The target is a BolA family transcriptional regulator from Betaproteobacteria.

Target sequence: MEIEVILRQRLVDCLNPTELSIVNESHLHAGHVGAAGGAQHFAIRIVSPQFAGIKRMAQHRLVYAAVADLIPHPIHALRIDAKTP

Starting nanobody (numbered sequentially along the chain): QVQLQESGGGLVQAGGSLRLSCAASGRTSSIFLMAWFRQTPGKEREFVAAIFTDDGETLYADSVKGRLTISRGNAKNTVSLQMNVLKPDDTAVYYCAALVFIDDIMSFYWGQGTQVTVSS

Predicted starting complex, target first:
Amino acid sequence: MEIEVILRQRLVDCLNPTELSIVNESHLHAGHVGAAGGAQHFAIRIVSPQFAGIKRMAQHRLVYAAVADLIPHPIHALRIDAKTP
Amino acid sequence: QVQLQESGGGLVQAGGSLRLSCAASGRTSSIFLMAWFRQTPGKEREFVAAIFTDDGETLYADSVKGRLTISRGNAKNTVSLQMNVLKPDDTAVYYCAALVFIDDIMSFYWGQGTQVTVSS
């Protein structure tokens, strides 16, 4: 199963987003790409009602919690744009 | 942007104790959590423990629960790993890590590692 599919499933299951965009940015960074278990970089735009009423740090903590076992391997870096509906 | 320095590694007998320390410098206000990982030759780095910088909540790998304790140090931006009842299987290079959120990017910064050797 590709890491992007796993990432999407985790974010949907944990955060119930109304909007979710995931872009693989691994080609934009120096590093190892193309091998199973290689370092990968993703950009996430996520809109979730769970972000309402909490500070930006807490919103990022919710995103981290959903995908913690994927960082730092295989996901080396994660760009996060988290918003309320 | 964040530098990490570990200390406290060494040789210890099985059943013994050791305390590791890590100090962060640089853009430390961007640190989201501090953590310890460990690595044996030929294997991936293994998560050991983490502590969130905002409220001090801790997380532990199941393999170390009850024996290893992460805590904040007395100095700002310092964490410690208290290691009790050590086993030969705990022999590894222990890395301090900081999960940092800078310019909307979440990623780990790493120290150079400190060797812990547990003899039987």

All structures and binding outcomes here are computed, and none has been checked by experiment.

The first mutant combines F101->Y and M106->I in CDR3, and its predicted binding is far weaker than that of the baseline, the best design so far. F101 rests on target H60 and I80, while M106 touches target Y64 and I80 and forms a backbone hydrogen bond with target L78. No reliable pose emerges. The added hydroxyl or the branched isoleucine may fit poorly, but their effects cannot be separated.

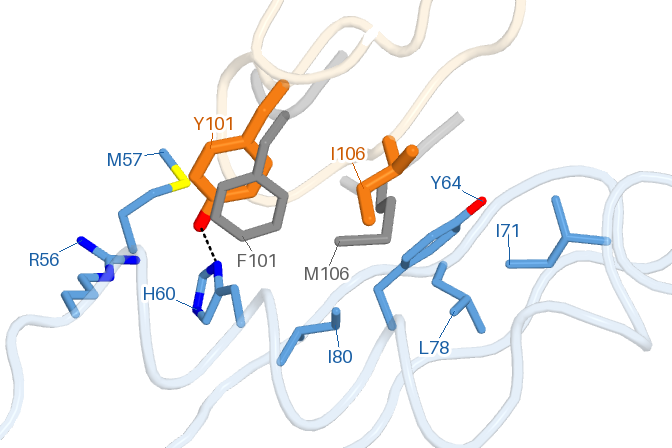
M106->I and F101->Y near target H60, Y64, L78 and I80, with old side chains gray, new ones orange and target residues blue. These views use one predicted model apiece and draw its polar contacts as dashes; the text goes by what most predictions agree on, which may be fewer bonds.

With L33->Y in CDR1 and S107->I in CDR3, the nanobody is predicted to engage the target far less strongly than the baseline. L33 lies against target Y64, and S107 against target A77. Both replacements add bulk, and with the complex no longer confidently modelled, this mutant alone cannot show which matters.

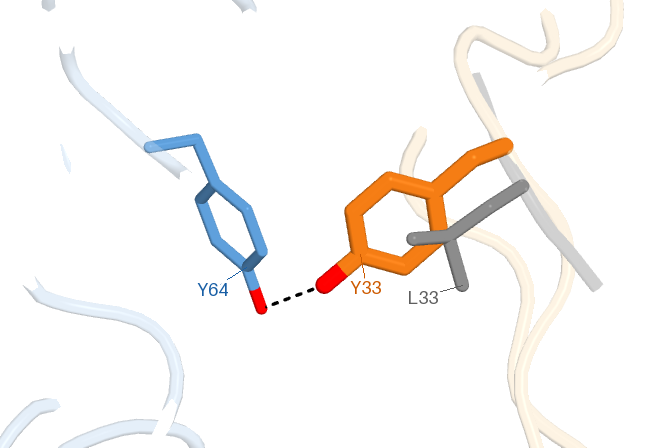
L33->Y beside target Y64.

The computed verdict on D104->N in CDR3 is affinity-neutral. Removing the charge ends the salt bridge with target R56, but the backbone hydrogen bond to target I80 survives. The main chain seems to matter more here than the charge.

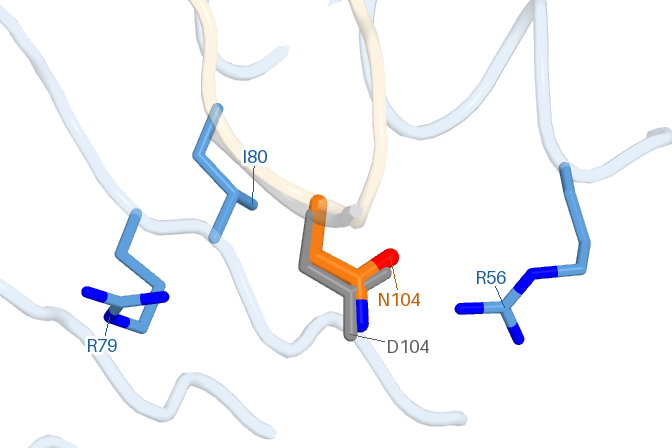
D104->N with target R56, R79 and I80.

As a result of D54->I in CDR2 and S107->K, much predicted affinity is lost. Binder D54 forms a salt bridge with target R61, which isoleucine cannot do, and lysine puts a long, positive side chain where serine meets target A77. Either could be costly, and there is no dependable pose to tell them apart.

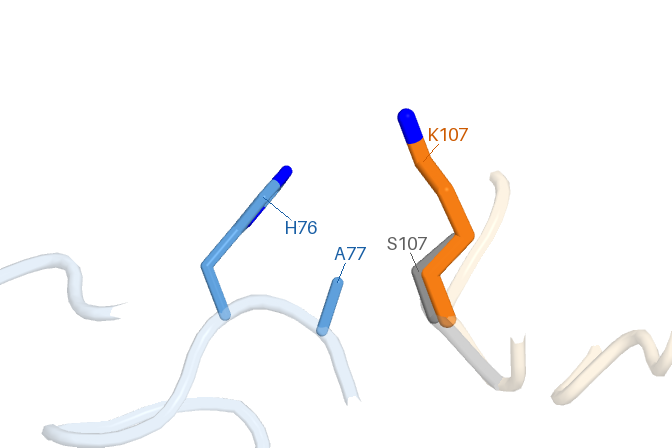
S107->K near target H76 and A77.

Modelling estimates that F108->M in CDR3 sharply diminishes binding. The baseline's ring sits against target I71 and P72, while the mutant cannot be placed with confidence. Methionine is also hydrophobic, so this loop probably needs the flat, rigid face of the ring as well.

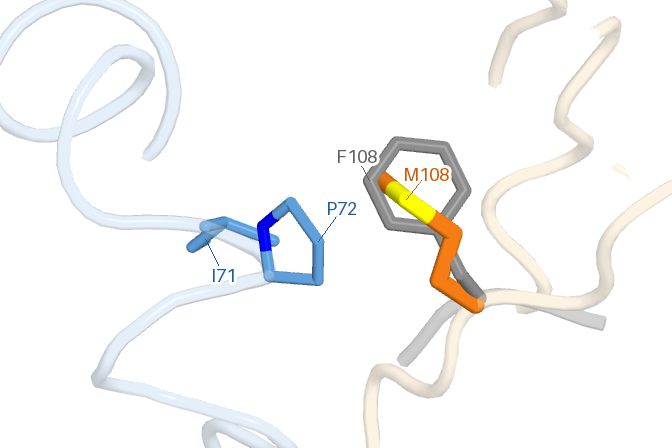
F108->M beside target I71 and P72.

Basically, F52->S in CDR2 pushes predicted binding far downward. F52 covers R61 and Y64 on a target helix, and no convincing complex forms without it. Serine is presumably too small and polar to replace a ring lying against arginine and tyrosine.

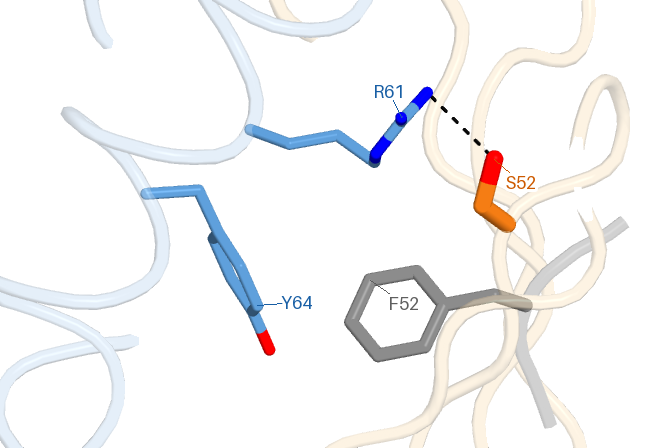
F52->S with target R61 and Y64.

The next mutant carries F101->W and I105->V, both in CDR3, and its computed binding is much weaker than the baseline's. Tryptophan enlarges the ring that meets target H60 and I80, while valine shortens the side chain lying along target R79. The pose is unreliable, so crowding at one site and lost contact at the other both remain possible.

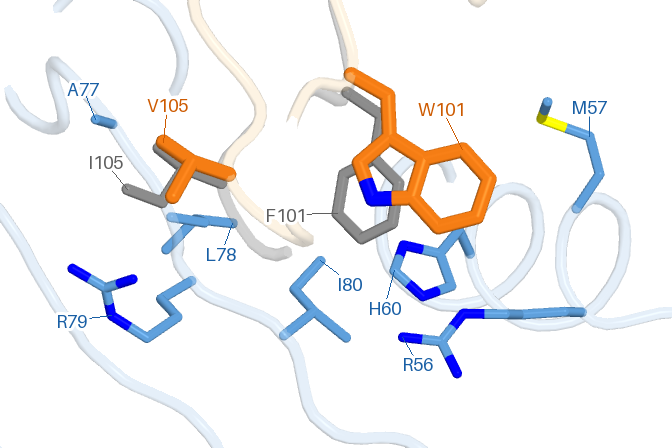
F101->W and I105->V near target R56, H60, R79 and I80.

Carrying L99->A and F108->W in CDR3, the nanobody is expected to engage the target far more weakly than the baseline. Alanine removes most of the side chain that reaches target Y64, and tryptophan puts a wider ring at target I71 and P72. No trustworthy structure results, and neither change can be singled out.

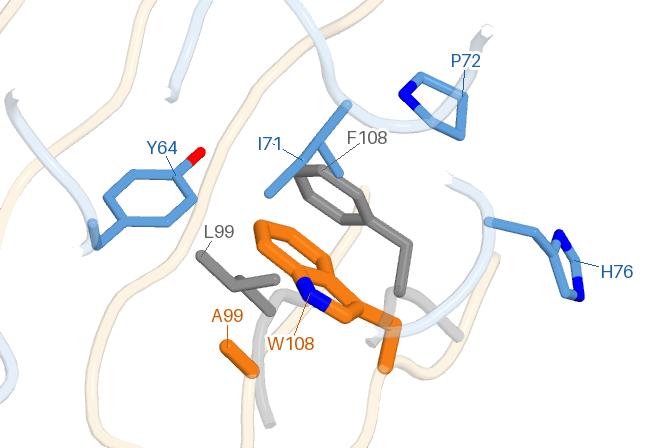
F108->W and L99->A with target Y64, I71 and P72.

The pair F32->I in CDR1 and F52->L is predicted to be affinity-reducing, and the nanobody adopts a different pose. F32 spans target M57, H60, R61 and Y64, whereas I32 reaches only R61. L52 leaves target R61 and Y64 for A58 and L62. Losing both rings together may leave too little to hold the original register on this helix.

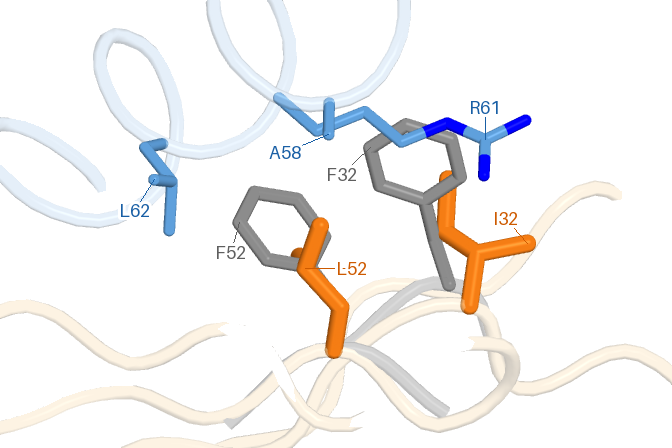
F32->I and F52->L near target A58, R61 and L62, with the old binder laid onto the new pose.

With L99->V, a large share of computed affinity is lost, along with any credible pose. Valine is hydrophobic but one carbon shorter than leucine, and it may fall short of target Y64.

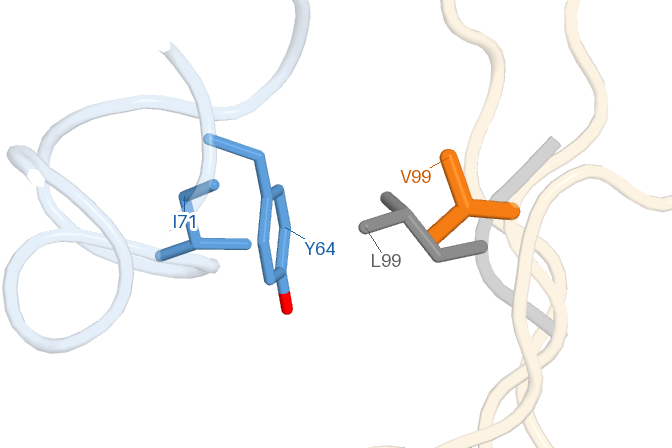
L99->V near target Y64 and I71.

Modelling estimates that S107->I on its own boosts binding, and this mutant becomes the baseline. Serine touches only target A77, while isoleucine also reaches target H76, plausibly covering more of the surface at the start of that strand. Since the same change fared badly alongside L33->Y, that earlier loss points to the tyrosine, at least in that pairing.

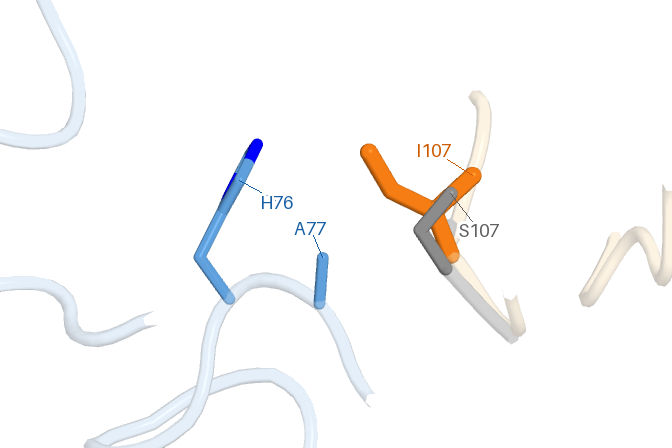
S107->I beside target H76 and A77.

Together, D55->S in CDR2 and L99->I push predicted binding essentially nowhere, so neither is kept. S55 trades a salt bridge with target R61 for a hydrogen bond and close contact, and I99 still meets target Y64. Elsewhere the balance shifts: binder D54, L59 and D104 gain contact with target M57, A65 and I80 respectively, while binder M106 leaves I80 and binder I107 leaves H76 and A77. In this pairing, a leucine-sized side chain seems sufficient at 99.

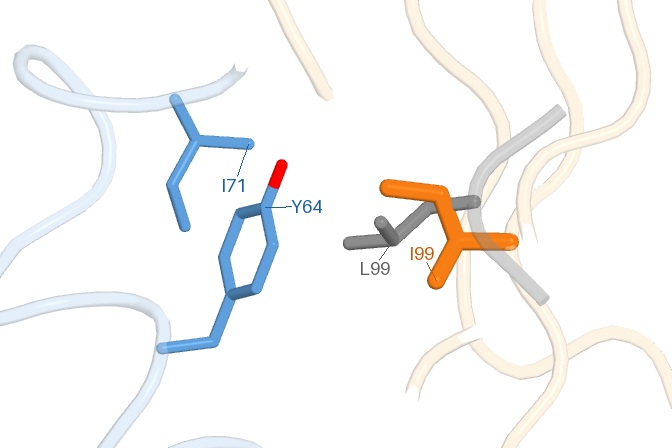
L99->I near target Y64 and I71.

For the I105->D mutant, modelled binding is weaker than the baseline's. Aspartate still touches target R79 but forms no salt bridge with it. Binder L59, D103 and D104 pick up contacts with target A65, R56 and R79 respectively, while binder M106 and I107 lose the same contacts as in the previous mutant. Those shifts therefore do not explain the drop well. Isoleucine may simply suit the arginine's hydrocarbon stem better.

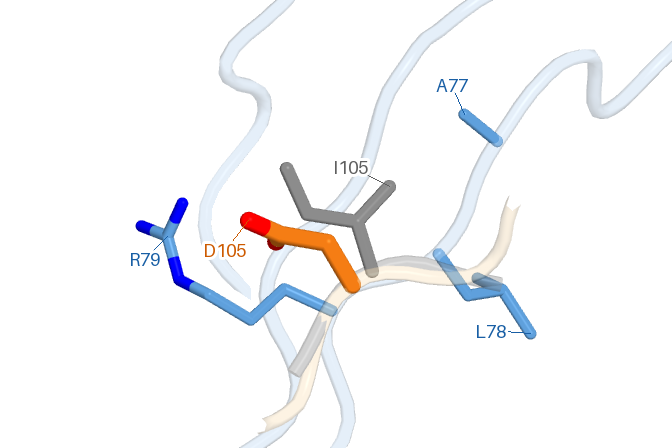
I105->D with target A77, L78 and R79.

The L99->F mutant is predicted to engage the target far less strongly than the baseline. The leucine's contact with target Y64 gives way to an uncertain pose. With valine also costly and isoleucine tolerated, this site appears to accept only a narrow range of sizes.

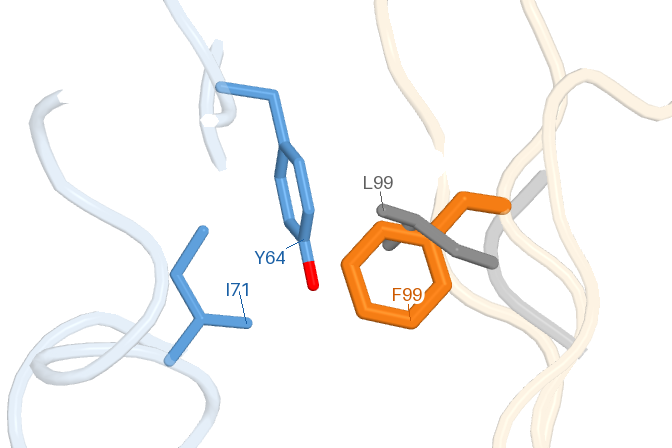
L99->F near target Y64 and I71.

D104->E is computed to be affinity-neutral, and the baseline stands. The longer acid loses the salt bridge with target R56 and comes near the like charge of target D81, yet keeps the backbone hydrogen bond to target I80. As with asparagine, the main-chain pairing appears to be what counts.

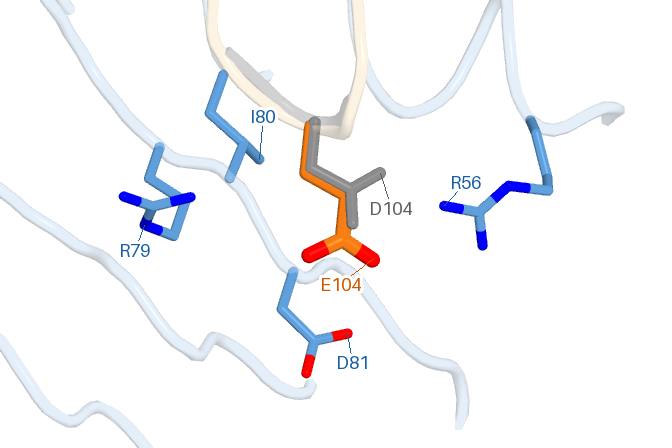
D104->E with target R56, R79, I80 and D81.

As a result of F32->L and F52->Y, predicted affinity is gained, and both changes enter the baseline. L32 keeps only target M57 from the broad patch that phenylalanine covered. Y52 stays on target R61 and Y64, and binder M106 now reaches target H60. Unlike the earlier pair at these positions, this one retains a ring at 52, which may preserve the pose. The contacts do not clearly explain the gain, and neither change can claim it alone.

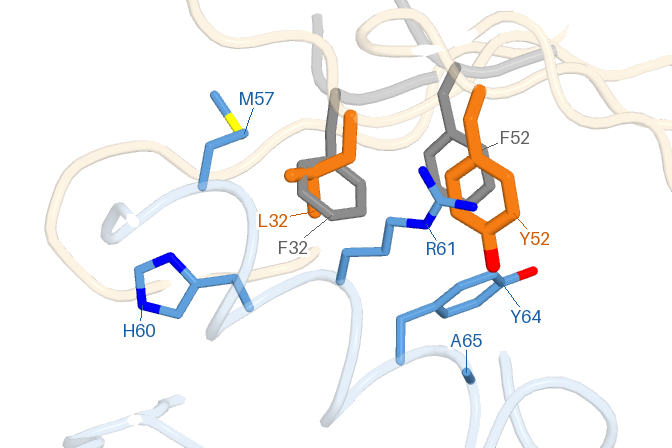
F32->L and F52->Y along target M57, H60, R61 and Y64.

Modelling estimates that F101->V boosts binding, and it is carried forward. Valine gives up target I80, keeps H60 and adds M57. Binder D104 now hydrogen-bonds to target H60, and binder M106 settles against target L78. The smaller side chain seems to let its CDR3 neighbors sit closer.

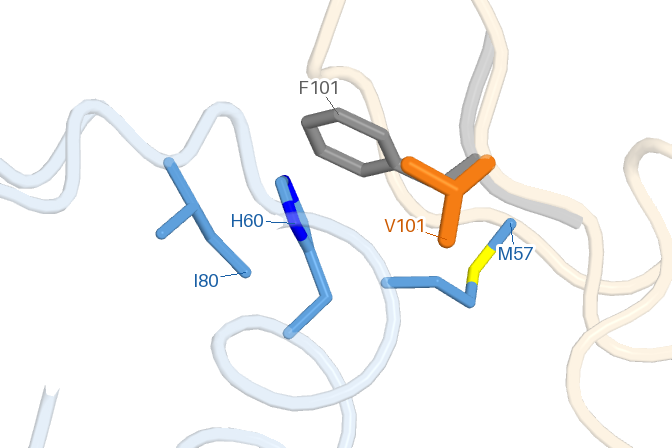
F101->V with target M57, H60 and I80.

Basically, V101->W pushes predicted binding downward, so valine stays. Tryptophan touches target R56 and H60 and hydrogen-bonds to H60, but leaves M57. Binder D104 loses its own bond to H60, and binder M106 its side-chain contact with target L78. A large ring here probably gains contacts at its neighbors' expense, which is consistent with the earlier mutants carrying tyrosine or tryptophan at 101.

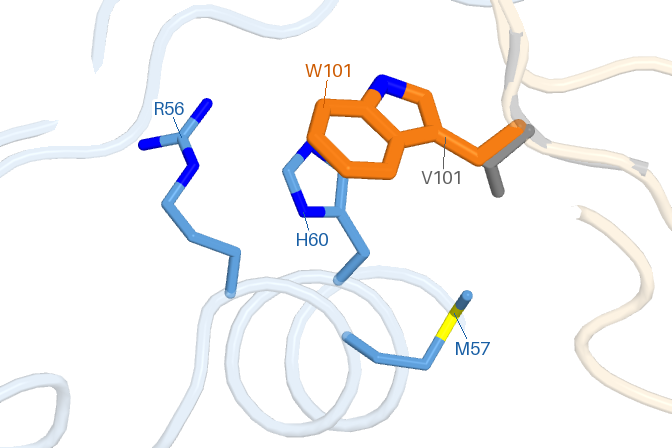
V101->W near target R56, M57 and H60.

The best design overall carries F32->L, F52->Y, F101->V and S107->I. Its modelled interface is confident, and its predicted binding is far better than that of the starting nanobody.

Final sequence: QVQLQESGGGLVQAGGSLRLSCAASGRTSSILLMAWFRQTPGKEREFVAAIYTDDGETLYADSVKGRLTISRGNAKNTVSLQMNVLKPDDTAVYYCAALVVIDDIMIFYWGQGTQVTVSS

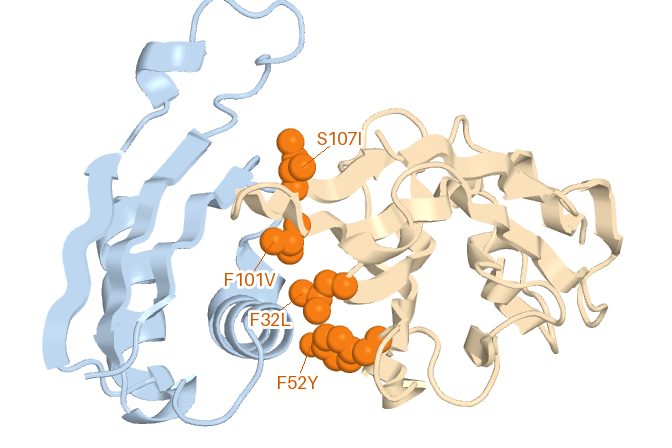
The whole final complex, with the target pale blue, the binder pale orange and side chains that differ from the start as orange spheres.

The predictions favor a binder that covers the target's helical face from M57 to Y64, pairs with its strand at L78 and I80, and caps its loop at I71 and P72. On the helix, they favor an aromatic ring at binder 52 and a leucine-sized aliphatic side chain at 99. Leucine works at 32 when paired with Y52, touching target M57 and R61 in the final model, and leucine is preferred to tyrosine at 33. Binder D54, D55 and E57 surround target R61 with negative charge, although serine at 55 is tolerated alongside I99.

Along the strand, binder 104 and 106 supply backbone hydrogen bonds, and 104 accepts aspartate, asparagine or glutamate. The favored side chains nearby are hydrophobic: a compact valine at 101, isoleucine at 105 and 107, and methionine at 106, though that last was never changed alone. At the loop, phenylalanine is preferred at 108, with binder framework residues F37 and W110 also resting on target P72.

The predictions argue against removing the ring at binder 52 or 108, shrinking or enlarging 99, placing a bulky ring at 101, and putting an acid at 105 merely because a target arginine is nearby.